Interviewer: The target is a TusA family sulfurtransferase from Thermosphaera aggregans: MRYLRYVNLGVKMEVDLTKSASCSDNPVTRILNLLNEGIKEFIVIVRKDTVPFDFARLVAMKKGYEVEKLEEAEIIVKLRFKKK

The starting design is an 85-residue minibinder: NKLKELLKSKDDDEILYYLARVLVGVLSKEYPGVSDEEVKEFMEKYKDQLNYIKDVLIQLQDEFSEEELIKIAYQQIEAMIEVNQ

Here is the predicted structure of the unmutated complex.
Amino acid sequence: MRYLRYVNLGVKMEVDLTKSASCSDNPVTRILNLLNEGIKEFIVIVRKDTVPFDFARLVAMKKGYEVEKLEEAEIIVKLRFKKK
Amino acid sequence: NKLKELLKSKDDDEILYYLARVLVGVLSKEYPGVSDEEVKEFMEKYKDQLNYIKDVLIQLQDEFSEEELIKIAYQQIEAMIEVNQ
Repeated sequence: MRYLRYVNLGVKMEVDLTKSASCSDNPVTRILNLLNEGIKEFIVIVRKDTVPFDFARLVAMKKGYEVEKLEEAEIIVKLRFKKK
Repeated sequence: NKLKELLKSKDDDEILYYLARVLVGVLSKEYPGVSDEEVKEFMEKYKDQLNYIKDVLIQLQDEFSEEELIKIAYQQIEAMIEVNQ
């Protein structure tokens, strides 16, 4: 138990949202929930068409977060949100 | 505040038509001189994308201004057009 707790001190939250495109499982909804819960740092994997970077920046600024691209492929991007 | 009033009404057809009208105007740079035929053609071509954008704007409407919501809609539709090309 102590070992597992010690290993988790640097916990990285990463969520794959590339398959979330329905009305009830919208990737923007998932990101908004994370921001509204106040998660201090999290990473999302998204499609560029459903979560454009300029949109992600605008939403992050409104919520007091910064966002950066960690990785970028043709239609997939990995974004890090970090609370200021 | 016409967009925000429409989003509150939850009349999906009216919301989609208004979104299409605004986006065609911005994309063509001829707003507001856009014809009804151009709007209808845009709606038919991008109906699924406009529905996704509508659902996004409904979630954001209480926290963002009408100008910000239109900017978000534009960023969304432009990205969707680019990926499909």

Where do they meet?

Designer: All structures and binding effects here are computed, so they are plausible guesses rather than measurements. Binder helices 3 and 4 cover a hydrophobic patch formed by the target's Val28, Leu32, Pro52 and Phe55. Around it lie the target's polar Thr29 and Thr50, acidic Asp49 and Asp54, and basic Lys62 and Lys63. We compare each candidate with the reference, the best design so far.

Interviewer: What happens with the binder substitutions Tyr52→Phe, Glu63→Asn and Phe64→Asn?

Designer: Together they are predicted to be very harmful. In the reference, Tyr52 hydrogen-bonds to the target's Thr50 backbone, Glu63 pairs with target Lys63, and loop residue Phe64 covers target Leu58, Val59 and Lys62. The candidate gives up a hydroxyl, a charge and an aromatic ring, but it cannot be placed reliably, and no single loss can be blamed.

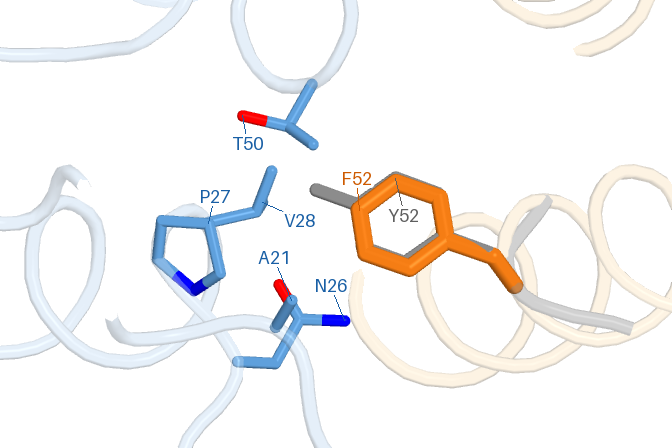
Tyr52→Phe is overlaid on the reference pose, with the old side chain gray, the new one orange, and target residues including Asn26 and Thr50 blue. Dashes in these pictures mark polar contacts in a single prediction; the description keeps to bonds found in a majority of the models.

Interviewer: What about Asp55→Met in helix 3?

Designer: It is predicted to be harmless. Aspartate grazes target Cys23 and Asn26, while methionine rests against Cys23. That contact apparently adds little, so the reference stays.

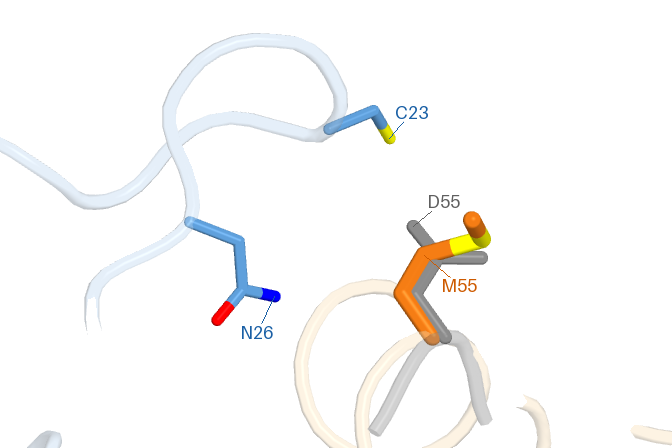
Asp55→Met is shown beside target Cys23 and Asn26.

Interviewer: And Gln59→His, a turn further along?

Designer: That is predicted to impair binding. Glutamine lies against target Thr29 and hydrogen-bonds to it, whereas histidine only brushes Thr29 and Leu32. The shorter, stiffer side chain probably cannot reach the same bonding position.

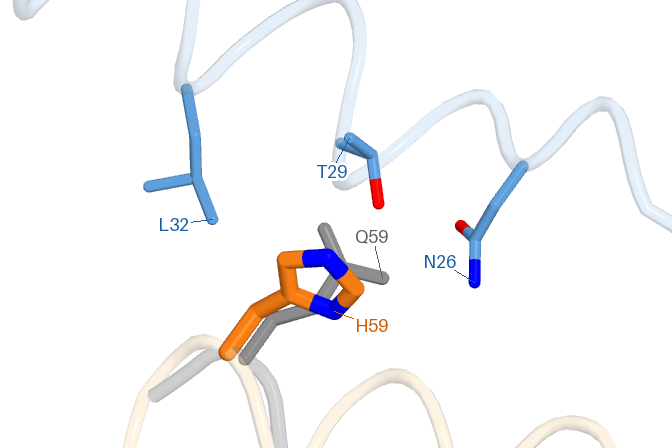
Gln59→His appears with target Asn26, Thr29 and Leu32.

Interviewer: How does Tyr74→Asp in helix 4 fare?

Designer: It is predicted to improve binding greatly, and this candidate becomes the reference. Neither residue keeps contact with the target. Elsewhere, binder Tyr52 gains packing against target Pro27, and binder Met80 leaves target Asp49. Those small shifts do not explain so large a gain.

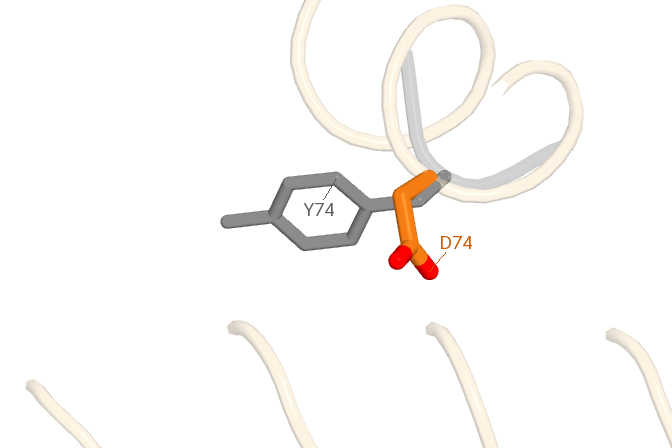
Tyr74→Asp is shown with no target residue near enough to draw.

Interviewer: What comes of Tyr52→Gln, Glu63→Arg and Phe64→Gln together?

Designer: They are predicted to impair binding severely, leaving no trustworthy pose. The binder loses the rings that meet target Asn26, Pro27 and Thr50 at one end and Val59 and Lys62 at the other. Arginine also puts a positive charge where glutamate pairs with target Lys63. Any of these could contribute.

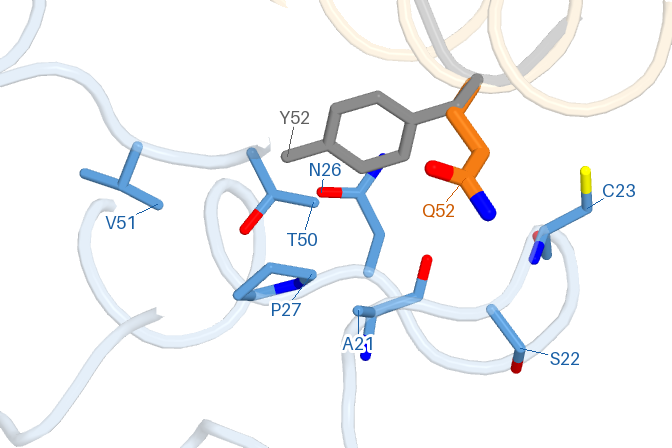
Tyr52→Gln is overlaid on the reference pose near target Asn26, Pro27 and Thr50.

Interviewer: And Ala79→Ser in helix 4?

Designer: This one is predicted to be very harmful. Alanine sits against target Asp49 and Pro52. Serine keeps Pro52 and hydrogen-bonds to the target's Lys48 backbone, while binder Met80 regains Asp49 and binder Gln59 loses target Leu32. Perhaps the new bond does not repay the cost of stripping water from the hydroxyl.

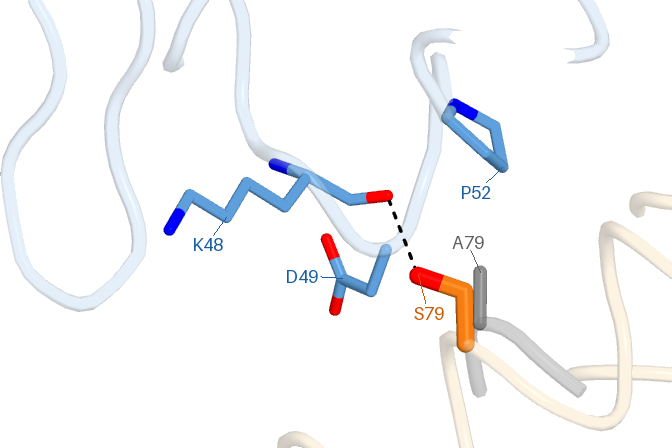
Ala79→Ser is drawn with target Lys48, Asp49 and Pro52.

Interviewer: What about combining Asn51→Gly, Leu60→Trp and Gln75→Asn?

Designer: The combination is predicted to impair binding greatly. In helix 3, Leu60 touches target Leu32 and Phe55, but tryptophan keeps only Leu32. In helix 4, Gln75 leans on target Asp54, which the shorter asparagine hardly reaches. Position 51 has no lasting contact either way, though glycine may loosen the helix. These effects cannot be separated.

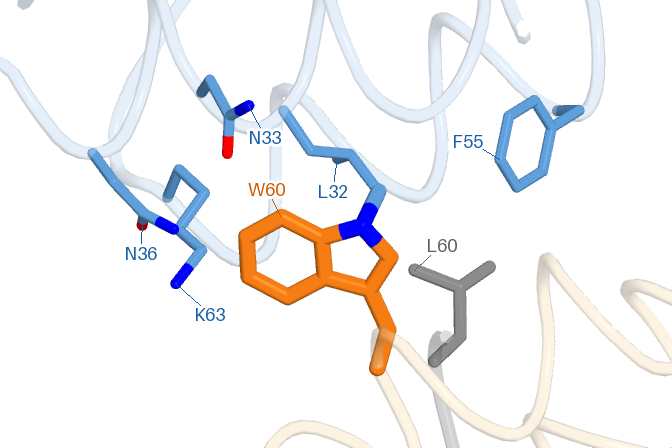
Leu60→Trp is shown among target residues including Leu32 and Phe55.

Interviewer: What does Asp48→Glu in helix 3 do?

Designer: It is predicted to be harmless, and the reference stands. The charge is unchanged, and neither side chain engages the target consistently.

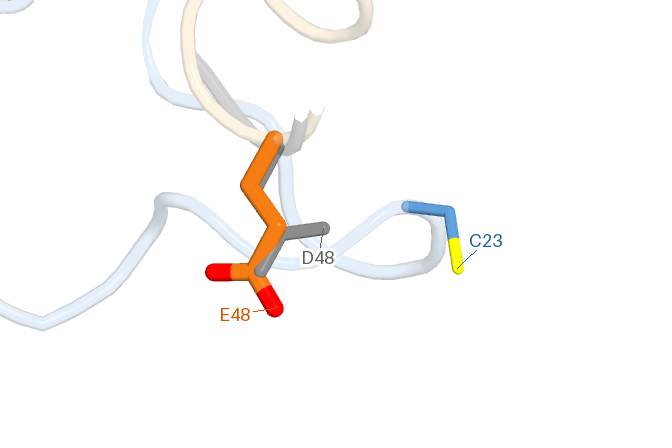
Asp48→Glu appears with target Cys23.

Interviewer: And Asn51→Ser?

Designer: The substitution is predicted to be harmful. Neither residue holds a target contact, and elsewhere binder Gln75 gains a hydrogen bond to the target's Phe55 backbone while binder Met80 meets target Asp49. The contacts leave this result unexplained.

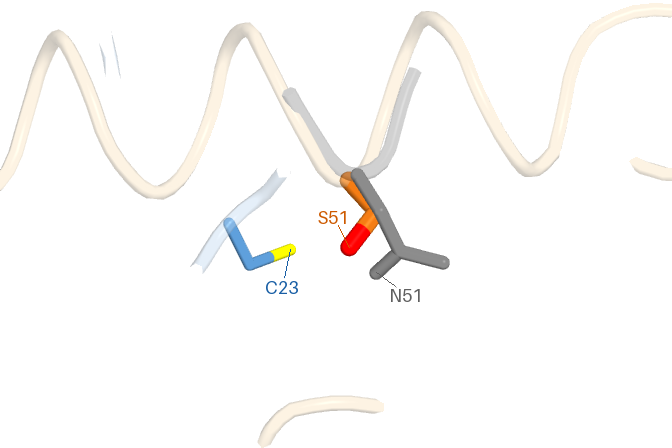
Asn51→Ser is drawn with target Cys23.

Interviewer: How about Gln76→Phe in helix 4?

Designer: That is predicted to be helpful, and it joins Asp74 in the reference. Glutamine hydrogen-bonds to the target's Thr50 backbone and touches Pro52. Phenylalanine trades the bond for packing across target Val28, Thr50, Pro52 and Phe55. A ring seems to suit this largely nonpolar surface, even though binder Val56 loses its contact with Phe55.

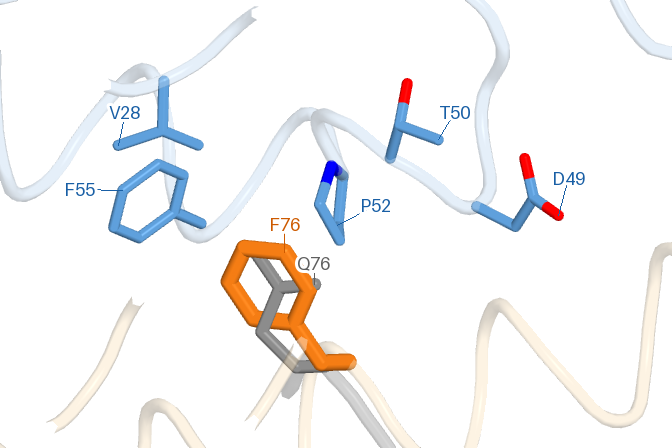
Gln76→Phe is shown with target Val28, Thr50, Pro52 and Phe55.

Interviewer: What happens with Glu63→Leu at the end of helix 3?

Designer: It is predicted to be harmless, but is not carried forward. The salt bridge to target Lys63 gives way to packing against Lys62 and Lys63. Lysines have long hydrocarbon stems, so one interaction may stand in for the other.

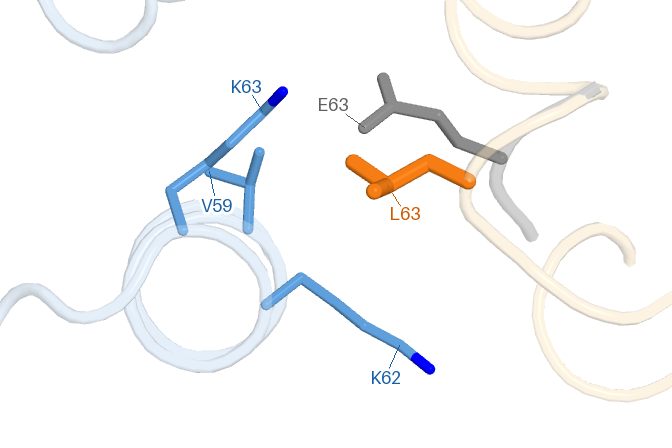
Glu63→Leu appears beside target Val59, Lys62 and Lys63.

Interviewer: Suppose Glu63→Leu comes with Glu68→Lys and Ala79→Ile?

Designer: That candidate is predicted to impair binding. Leu63 replaces its predecessor's salt bridge with packing on target Lys63 and a backbone hydrogen bond to target Lys62. Ile79 reaches target Asp49 as well as Pro52. In helix 4, Glu68 pairs with Lys62, whereas Lys68 finds no stable partner. Charge repulsion or isoleucine's branched shape might be responsible, but neither is tested alone.

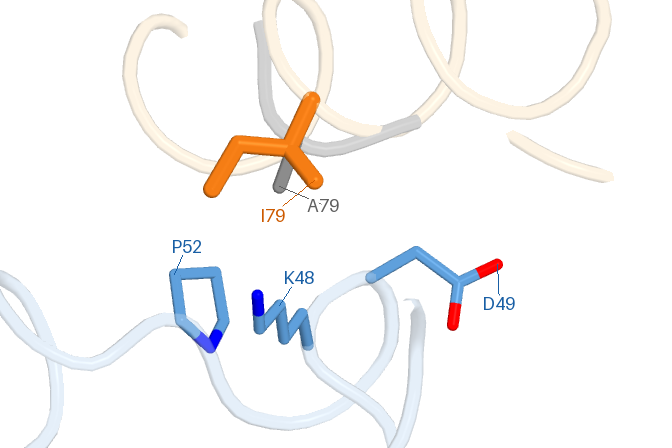
Ala79→Ile is shown with target Lys48, Asp49 and Pro52.

Interviewer: And Gln59→Glu?

Designer: Binding is predicted to be about unchanged, so Gln59 stays. Glutamate has nearly the same shape, and keeps both the hydrogen bond to target Thr29 and the packing on Thr29 and Leu32. Set beside histidine, it suggests that reach matters more here than charge.

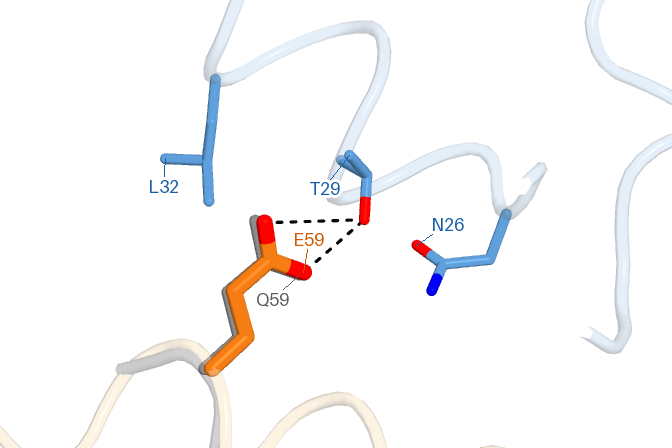
Gln59→Glu is drawn with target Asn26, Thr29 and Leu32.

Interviewer: What about Glu68→Ser?

Designer: It is predicted to be harmless, and the reference is unchanged. Serine loses the salt bridge to target Lys62, while binder Glu63 gains a backbone hydrogen bond to that lysine. The bridge appears dispensable, as exposed ion pairs often are.

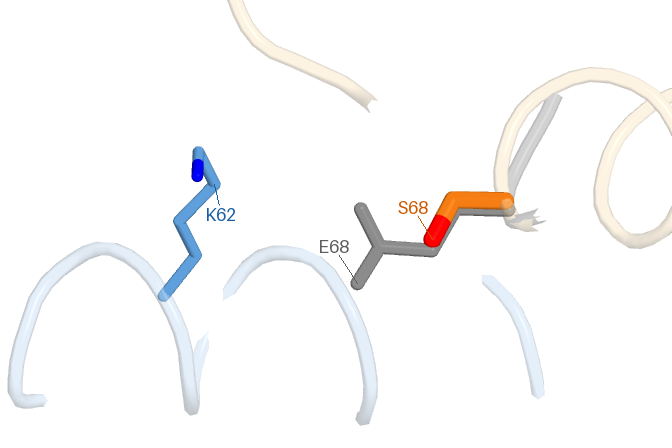
Glu68→Ser appears with target Lys62.

Interviewer: How do Glu30→Arg, Glu63→Ile and Gln75→Ile fare together?

Designer: They are predicted to improve binding, and all three enter the reference. Position 30, in helix 2, has no persistent target contact before or after. Ile63 exchanges the salt bridge for packing on target Leu32 and Lys62. Gln75 touches target Asp54 and bonds to the Phe55 backbone, whereas isoleucine lies across Pro52, Asp54 and Phe55. Binder Gln49 and Asn84 also gain hydrogen bonds to target Asp49. Wider nonpolar coverage is a plausible reason, though no one substitution can take the credit.

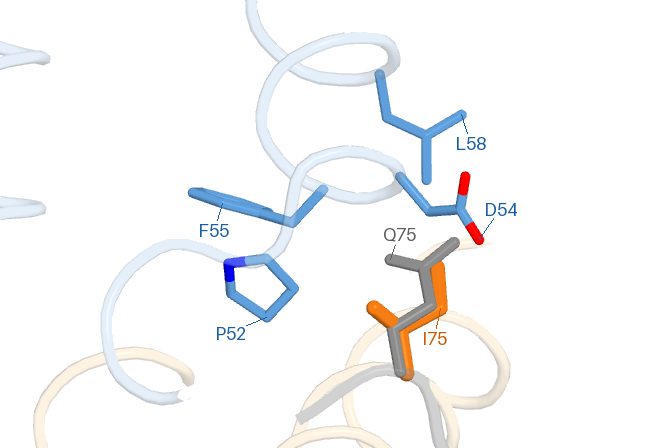
Gln75→Ile is shown with target Pro52, Asp54, Phe55 and Leu58.

Interviewer: And Ala79→Tyr?

Designer: That is predicted to be harmless, and alanine stays. Tyrosine keeps alanine's contact with target Pro52, adds Lys48 and Asp54, and hydrogen-bonds to Asp54. There seems to be room for a ring, but the extra contacts bring no clear predicted gain.

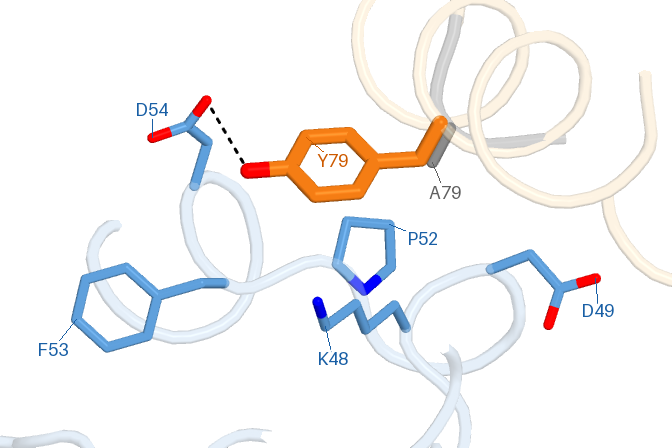
Ala79→Tyr is drawn among target residues including Lys48, Pro52 and Asp54.

Interviewer: Which design comes out best overall?

Designer: The one carrying Glu30→Arg, Glu63→Ile, Tyr74→Asp, Gln75→Ile and Gln76→Phe, which together are predicted to improve binding greatly over the start: NKLKELLKSKDDDEILYYLARVLVGVLSKRYPGVSDEEVKEFMEKYKDQLNYIKDVLIQLQDIFSEEELIKIADIFIEAMIEVNQ

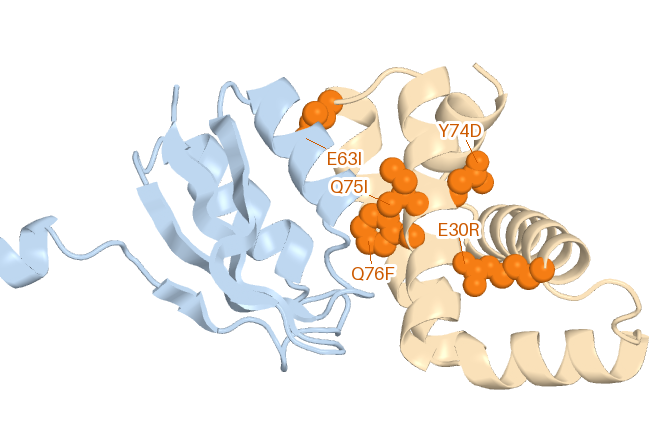
The whole final complex shows the target in pale blue and the binder in pale orange, with side chains that differ from the start as orange spheres.

Interviewer: So what does this target want from a binder?

Designer: The predictions favor a nonpolar center, with binder Val56, Leu60, Ile72, Ile75 and an aromatic Phe76 covering target Val28, Leu32, Pro52 and Phe55. They favor keeping the binder's flanking rings, Tyr52 and Phe64, though that evidence comes only from combined substitutions. Binder position 59 suits glutamine or glutamate reaching target Thr29, and position 79 accepts alanine or tyrosine against target Pro52. Away from the contacts, aspartate is strongly preferred to tyrosine at binder position 74.

At the rim, position 63 can be acidic or aliphatic, and either salt bridge to the target's lysines can go individually. The predictions argue against histidine at 59, serine at 51 or 79, and the combinations containing Trp60 or Lys68.